User: What is the target, and where is its site?

Advisor: It is an agglutinin domain-containing protein from Cannabis sativa, possibly just one domain. The site spans several strands and their adjoining loops.

User: Here is the target: MEAKTSDTILWKAILRMREDLQRGICRKICNGNSTSICKRRVYIIRVEDSSYLSLHVNDDDKKTYLQFGNPLPAKKEDAQFDFITVAGQENQIRIQSVAINKYWRLERNNNWILVDDDLAHTNDSLFTLKHKPSTNEKVFYCVGNDKYCKAYSIGSVQDCLNARATTVDDGVAVDVIDV
And the starting design, a helical 94-residue minibinder: DFLEELAILSRHVKREQIRVLIKILEDVLKEPSIKRAVEKLKKYIEEYRGGSKYERIVMFILNLILREGLKKDSFEGFKNVLRMAIRFLKEILN

Backbone model:
Amino acid sequence: MEAKTSDTILWKAILRMREDLQRGICRKICNGNSTSICKRRVYIIRVEDSSYLSLHVNDDDKKTYLQFGNPLPAKKEDAQFDFITVAGQENQIRIQSVAINKYWRLERNNNWILVDDDLAHTNDSLFTLKHKPSTNEKVFYCVGNDKYCKAYSIGSVQDCLNARATTVDDGVAVDVIDV
Amino acid sequence: DFLEELAILSRHVKREQIRVLIKILEDVLKEPSIKRAVEKLKKYIEEYRGGSKYERIVMFILNLILREGLKKDSFEGFKNVLRMAIRFLKEILN
């Protein structure tokens, strides 16, 4: 019984993988033109524990945070983000949640990265990926406050993305995987 | 879902790495107890931590398998997770 159920689950996963390959993933389109907009759809995985960065609505304040520590959510879109290049700023991106179509935004009072921005017009929604000097690991840099992003916990907000690290080495190491 | 996540990560490794993953999992299956199997799997995971992006994805896959295996309440359940992963990875090589 268990072996037969496992075969069914395995076969469904193989079919989903083949469907994903045939459907194609969101293709990164970048040319050398400074007026180009490139869009890249990704998962973001913390190197330390192989957990996914995903949307988290905090019950106490109803704000939408970005939380580590979890596996791929059942609703995959909660962990999918579009990196969108800014015209004329090839190393800066705005990051849009696939699930809710809102952008990442620095919340200035406590430096949380919230997912609530409809317009994404200010430096508070601009990010860059930086390398740690000793590894090829990536860390998000927040343009709005000139800080690197790390995982931070206080009160009911646990293991969430926060722009308070002063050096890249103190930032949370991630890998970015194309959807 | 375990196999869905395995599929997502597996798209990002080369065929050679799929073969290495299968060999690692087969080696872990030879251990006589869950304690030994987990220790061996964690040792492999640490070997990939500091590598290239491709090697880190191997680490992500091994961590995924370890976490799913540890959800089972028996060593046979743990081993069945590894066997299911091996079957999936072998199908990818076809």
């Amino acid at each position: 019984m268990e072996a037969k159920t496992s075969d069914t689950i395995l076969w469904k996963a193989i079919l989903r993988m083949r469907e994903d390959l045939q459907r194609g993933i969101c293709r990164k389109i970048c040319n050398g033109n400074s007026t180009s907009i490139c869009k890249r759809r990704v998962y973001i995985i913390r190197v330390e524990d192989s957990s996914y960065l995903s949307l988290h609505v905090n019950d106490d304040d109803k704000k939408t945070y970005l939380q580590f520590g979890n596996p791929l959510p059942a609703k995959k879109e909660d962990a999918q983000f579009d990196f969108i290049t800014v015209a004329g700023q090839e190393n800066q991106i705005r990051i849009q949640s696939v699930a809710i179509n809102k952008y990442w935004r620095l919340e200035r009072n406590n430096n949380w990265i919230l997912v609530d921005d409809d317009l994404a017009h200010t430096n508070d929604s601009l990010f860059t990926l930086k390398h740690k000097p000793s590894t090829n690991e990536k860390v998000f840099y927040c343009v709005g406050n000139d800080k690197y992003c790390k995982a931070y916990s206080i009160g009911s907000v646990q293991d969430c993305l926060n722009a308070r690290a002063t050096t890249v080495d103190d930032g949370v190491a991630v890998d970015v995987i194309d959807v | 879902d375990f196999l869905e996540e395995l599929a997502i990560l597996s798209r990002h490794v080369k065929r050679e790495q799929i073969r290495v993953l299968i060999k690692i999992l087969e080696d872990v299956l030879k251990e006589p107890s869950i304690k030994r199997a987990v220790e061996k799997l964690k040792k492999y995971i640490e070997e990939y931590r500091g590598g290239s992006k491709y090697e880190r994805i191997v680490m992500f896959i091994l961590n995924l398998i370890l976490r799913e295996g540890l959800k089972k309440d028996s060593f046979e359940g743990f081993k069945n997770v590894l066997r299911m992963a091996i079957r999936f990875l072998k199908e990818i090589l076809n």
How are changes to the binder judged?

Advisor: Each design is compared with the best so far, the working design. All structures and effects come from computation, not experiment.

User: What does changing histidine 12 to glutamate, arginine 49 to lysine and arginine 67 to glutamate do to binding?

Advisor: It sharply weakens predicted binding. The original side chains hydrogen-bond to the target backbone at Asp178, Glu48 and Asp49, respectively. No reliable pose remains, perhaps because the new glutamates face acidic residues.

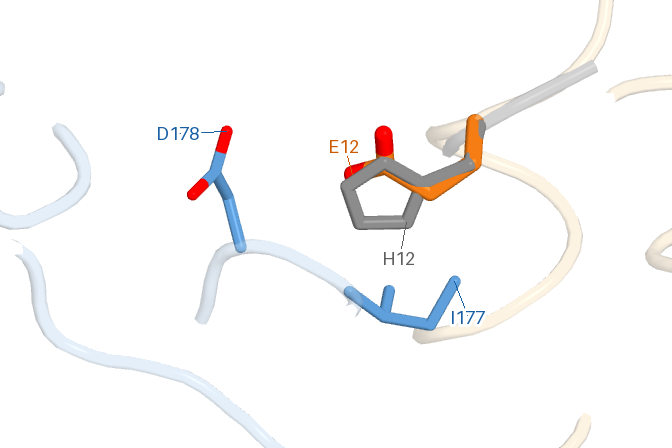
Histidine 12 to glutamate, overlaid on the earlier pose near Ile177 and Asp178, with the old side chain gray, the new orange and target residues blue. These views use one predicted model apiece and draw its polar contacts as dashes; the text counts only contacts that most of the models share.

User: Does the design gain or lose affinity with glutamate 4 to tryptophan, arginine 56 to tryptophan and phenylalanine 60 to asparagine?

Advisor: It loses much of its predicted affinity. The changes remove salt bridges to target Lys76 and Asp175, plus a ring covering target Ile45 and Val47. Any of these could explain why it no longer docks convincingly.

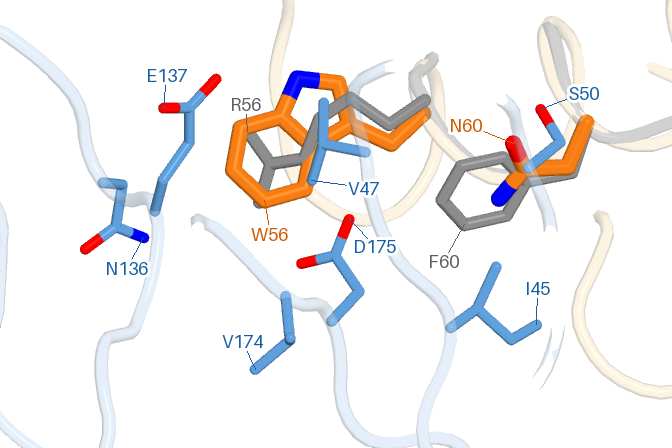
Arginine 56 to tryptophan and phenylalanine 60 to asparagine, overlaid on the earlier pose near target Ile45, Val47 and Asp175.

User: Explain what leucine 3 to glutamate, arginine 11 to aspartate and methionine 59 to leucine do.

Advisor: They severely impair modelled binding. Originally, binder Leu3 rests on target Leu10, Arg11 on target Met17, and Met59 on target Val47. The new placement is uncertain; acids plausibly suit those greasy surfaces poorly.

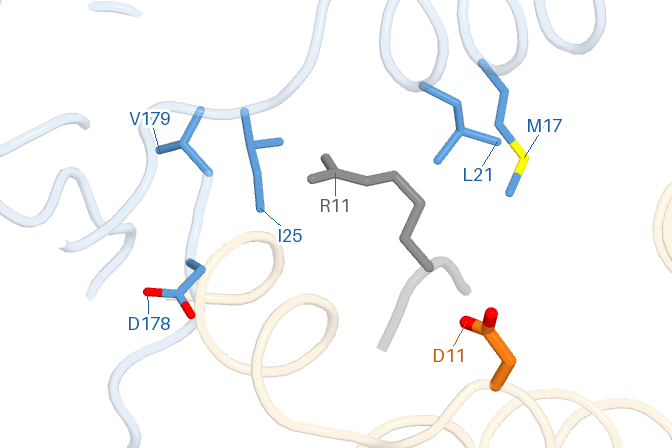
Arginine 11 to aspartate, overlaid on the earlier pose near target Met17, Leu21 and Val179.

User: What do leucine 9 to tyrosine and arginine 49 to tyrosine do?

Advisor: They greatly weaken predicted binding. Binder Leu9 only grazes target Ile45 and Tyr52, while Arg49 bonds to the target's Glu48 backbone. With no dependable new pose, neither tyrosine can be singled out.

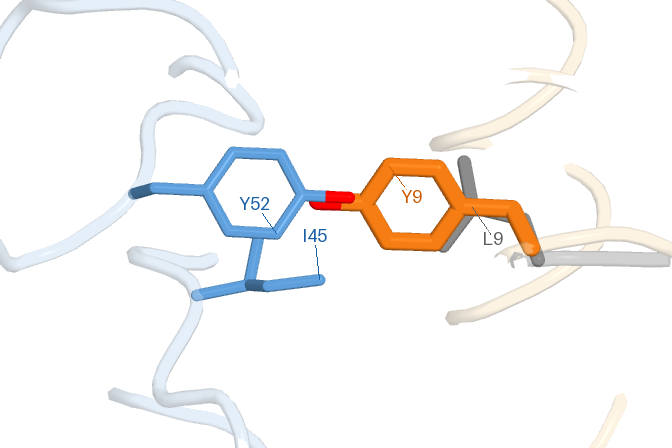
Leucine 9 to tyrosine, overlaid on the earlier pose near target Ile45 and Tyr52.

User: Does affinity rise or fall with methionine 59 to tryptophan and arginine 87 to histidine?

Advisor: Predicted affinity falls steeply, and no clear pose emerges. Tryptophan may be too bulky where methionine meets target Val47, and histidine probably cannot replace arginine's salt bridge to target Asp7.

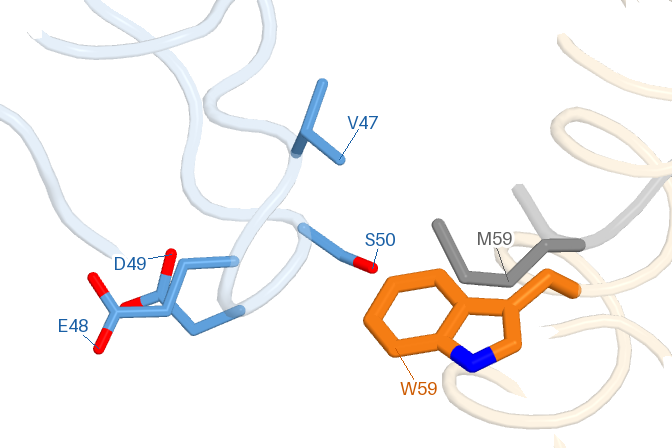
Methionine 59 to tryptophan, near target Val47 and Ser50.

User: Explain the effect of leucine 3 to methionine, histidine 12 to asparagine and phenylalanine 60 to histidine.

Advisor: They enhance predicted binding, making this the working design. Binder His60 still lies against target Ile45 and adds hydrogen bonds to target Ser50 and Asp175, which phenylalanine cannot make. That may drive the gain, though it is not isolated. Binder Asn12 preserves the bond to the target's Asp178 backbone, Met3 makes lighter contact, and Arg11 loses its bond to target Val179.

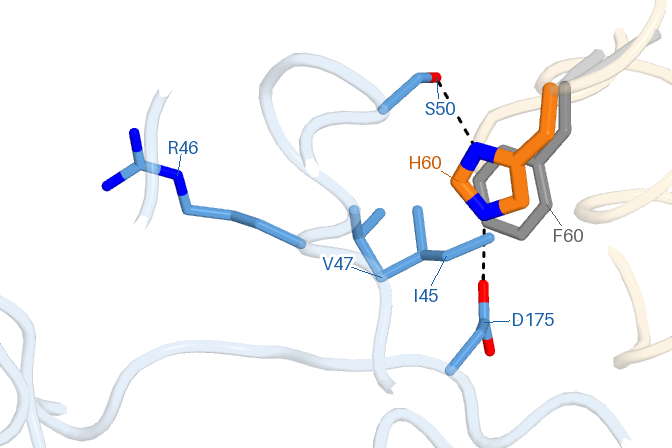
Phenylalanine 60 to histidine, near target Ile45, Ser50 and Asp175.

User: What do arginine 11 to lysine, arginine 49 to phenylalanine and arginine 56 to glycine do?

Advisor: They weaken modelled binding drastically. The arginines engage, respectively, target Asp20, the Val47 and Glu48 backbone, and Asp175. Phenylalanine and glycine lack side-chain hydrogen bonding, which may be why the pose becomes unreliable.

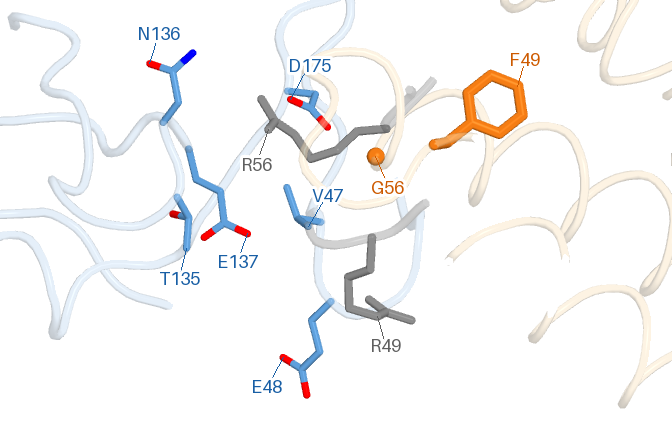
Arginine 56 to glycine and arginine 49 to phenylalanine, overlaid on the earlier pose near target Val47, Glu48 and Asp175.

User: Is affinity gained or lost with isoleucine 8 to asparagine and arginine 87 to tyrosine?

Advisor: A large loss is predicted. Isoleucine sits against target Tyr43, whereas polar asparagine only brushes it, suggesting this spot prefers hydrocarbon. Binder position 87 loses contact with target Leu10, and the binder shifts.

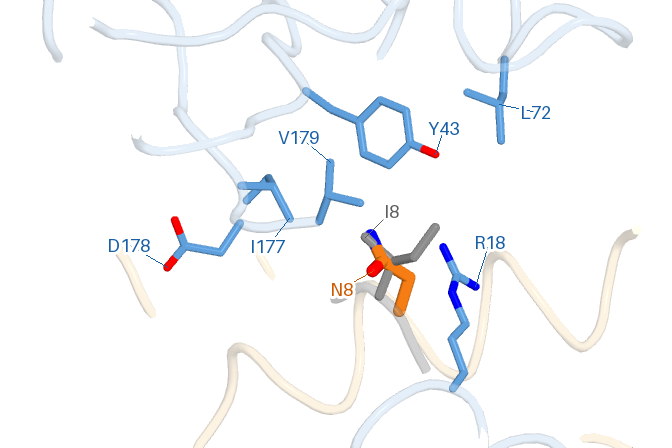
Isoleucine 8 to asparagine, near target Tyr43, Ile177 and Asp178.

User: Explain what isoleucine 8 to alanine, leucine 9 to isoleucine and asparagine 63 to glutamate do.

Advisor: They badly impair predicted binding, leaving no trustworthy pose. Alanine may be too short to reach target Tyr43, and glutamate replaces a neutral hydrogen-bond partner of target Ser50. Binder position 9 has little contact to lose.

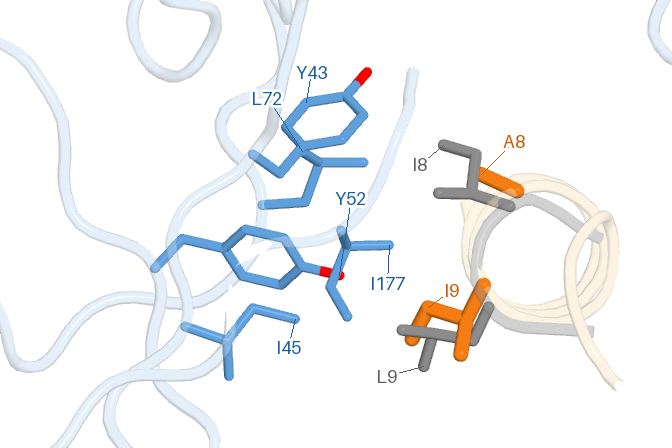
Isoleucine 8 to alanine and leucine 9 to isoleucine, overlaid on the earlier pose near target Tyr43, Ile45 and Tyr52.

User: What do glutamate 4 to aspartate, leucine 9 to phenylalanine and isoleucine 92 to valine do?

Advisor: They strengthen predicted binding, and all carry into the working design. Binder Phe9 presses against target Ile45 and Ile177, which leucine only skims. Binder Asp4 keeps the salt bridge to target Lys76 and adds one to Arg16, while Val92 stays on target Met17. Fuller packing and charge pairing could both contribute.

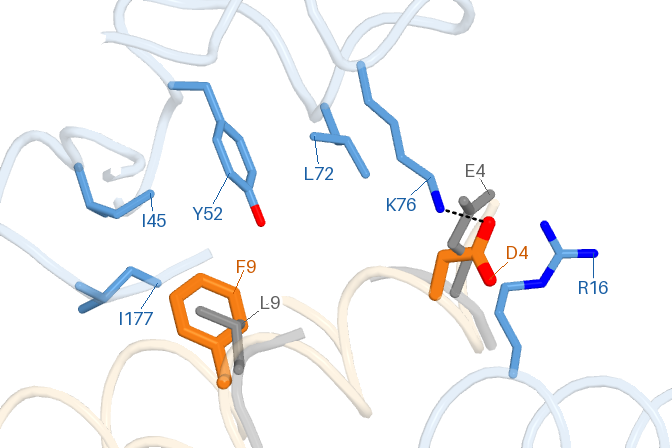
Glutamate 4 to aspartate and leucine 9 to phenylalanine, near target Arg16, Lys76, Ile45 and Ile177.

User: Does the design gain or lose with isoleucine 8 to phenylalanine, arginine 49 to glutamate and lysine 53 to proline?

Advisor: It loses predicted affinity heavily and has no convincing pose. Phenylalanine may crowd target Tyr43 and Leu72, where isoleucine fits. Glutamate may repel target Glu48, and proline cannot make lysine's bond to the target's Val176 backbone.

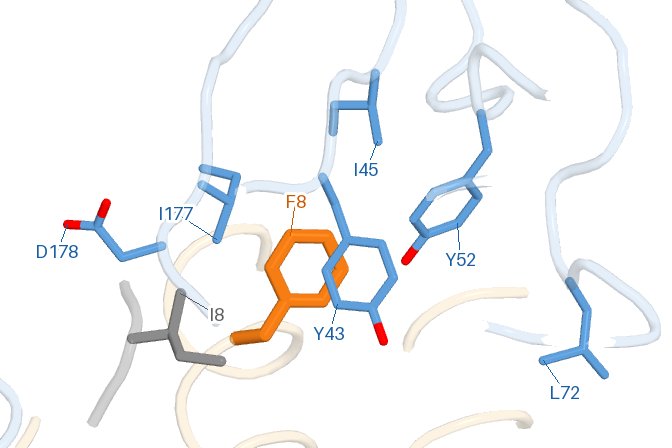
Isoleucine 8 to phenylalanine, near target Tyr43 and Leu72.

User: Explain the effect of glutamate 5 to proline, alanine 7 to aspartate and histidine 60 to tyrosine.

Advisor: They strongly impair computed binding, and placement becomes doubtful. Proline removes a hydrogen bond to target Tyr52 and may distort the binder's first helix. Aspartate puts charge near target Met17, and tyrosine may be too long to copy histidine's bonds.

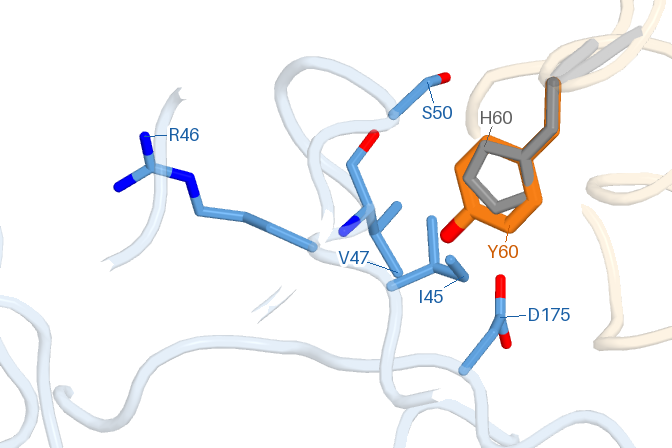
Histidine 60 to tyrosine, overlaid on the earlier pose near target Ile45, Ser50 and Asp175.

User: What do arginine 11 to tyrosine, arginine 49 to lysine and arginine 87 to phenylalanine do?

Advisor: They weaken predicted binding. The rings still touch target Asp20 and Leu10, but the salt bridges to target Asp20 and Asp7 disappear. Binder Lys49 also drops the bond to the target's Glu48 backbone. These polar losses probably add up.

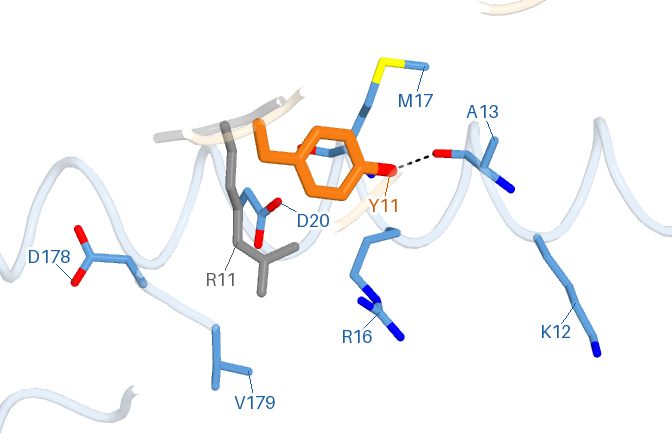
Arginine 11 to tyrosine, near target Met17 and Asp20.

User: Is affinity gained or lost with isoleucine 8 to valine and lysine 53 to histidine?

Advisor: It is predicted to gain, so this becomes the working design. Binder Val8 stays on target Tyr43, and binder Glu5 now hydrogen-bonds to that tyrosine, perhaps because valine leaves room. Binder His53 gives up the bond to target Val176 but may relieve lysine's repulsion from target Arg40.

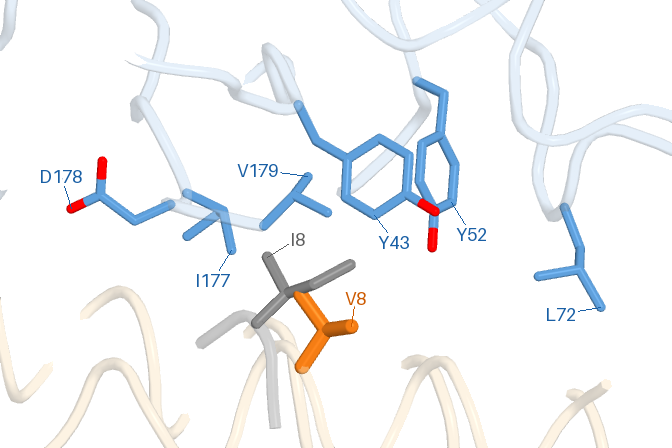
Isoleucine 8 to valine, near target Tyr43 and Leu72.

User: Explain what aspartate 1 to alanine, arginine 11 to tyrosine and histidine 60 to glutamine do.

Advisor: They greatly impair predicted binding. Binder Gln60 loses histidine's bonds to target Ser50 and Asp175. Where arginine only grazes target Val179, tyrosine bonds to the target backbone at Arg18 and Glu19. But the binder shifts, pulling Glu5 off target Tyr43 and Phe9 off target Ile45, which likely outweighs that. Binder position 1 makes no lasting contact either way.

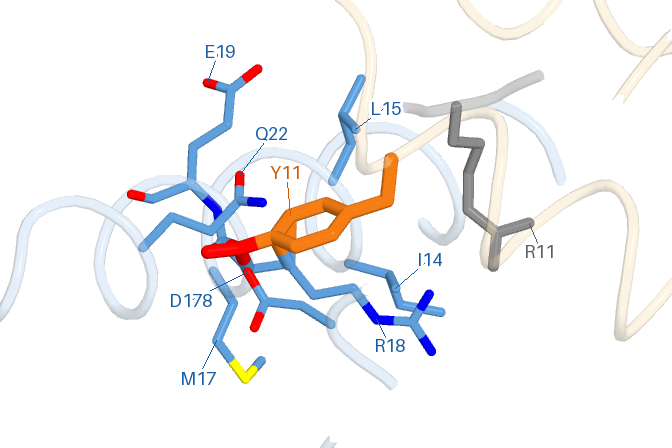
Arginine 11 to tyrosine, near target Arg18, Glu19 and Gln22.

User: What do glutamate 5 to valine and asparagine 63 to histidine do?

Advisor: They weaken predicted binding. Valine still touches target Tyr43 and Leu72, and histidine target Ser50, but hydrogen bonds to target Tyr43, Tyr52 and Ser50 vanish. Contact alone seems insufficient here.

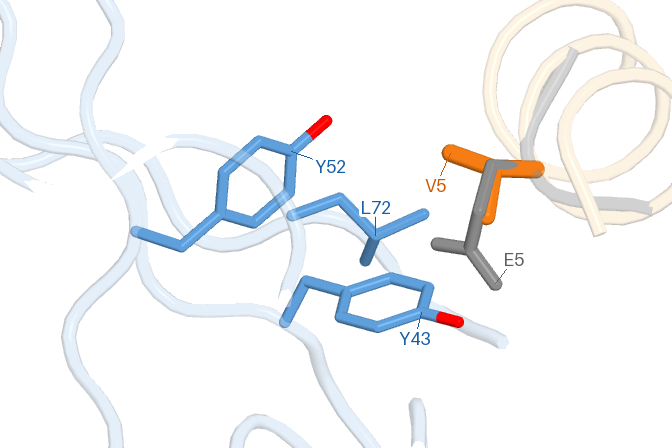
Glutamate 5 to valine, with the old binder overlaid on the new pose near target Tyr43, Tyr52 and Leu72.

User: Which design is best overall?

Advisor: The one carrying Met3, Asp4, Val8, Phe9, Asn12, His53, His60 and Val92. It is predicted to bind far better than the start, with a confidently modelled interface: DFMDELAVFSRNVKREQIRVLIKILEDVLKEPSIKRAVEKLKKYIEEYRGGSHYERIVMHILNLILREGLKKDSFEGFKNVLRMAIRFLKEVLN

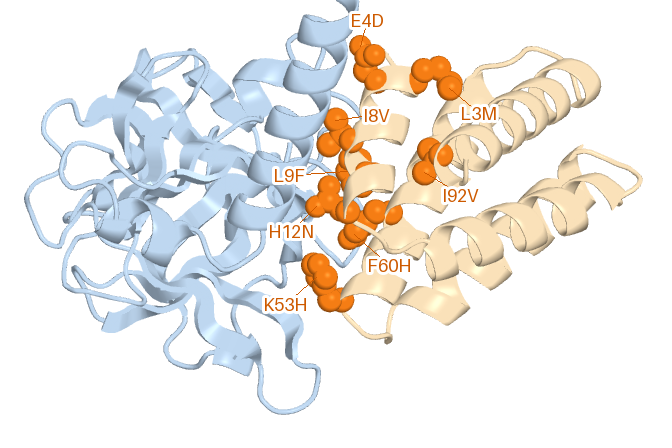
The final complex, with the target pale blue, the binder pale orange and changed side chains as orange spheres.

User: What does this target want from a binder?

Advisor: The predictions favor hydrophobic packing bordered by hydrogen bonds, though the changes come in groups, so individual roles are inferred.

On the binder's first helix, they favor Glu5 bonding to target Tyr43 and Tyr52, a compact branched residue at 8 against target Tyr43, Phe9 over target Ile45 and Ile177, and neutral Asn12 at the target's Asp178 backbone.

On the fourth helix, binder Ile57 and Met59 cover target Ile177 and Val47, Arg56 pairs with target Asp175, His60 links target Ser50 and Asp175, and Asn63 bonds to target Ser50. Binder Arg49 and Arg67 hold the backbone of the target's Val47–Ser50 loop.

The predictions disfavor acids facing that loop or target Asp178, prolines in the contacting helices, and replacing the hydrogen-bonding side chains at binder positions 5, 49, 56, 60 and 63.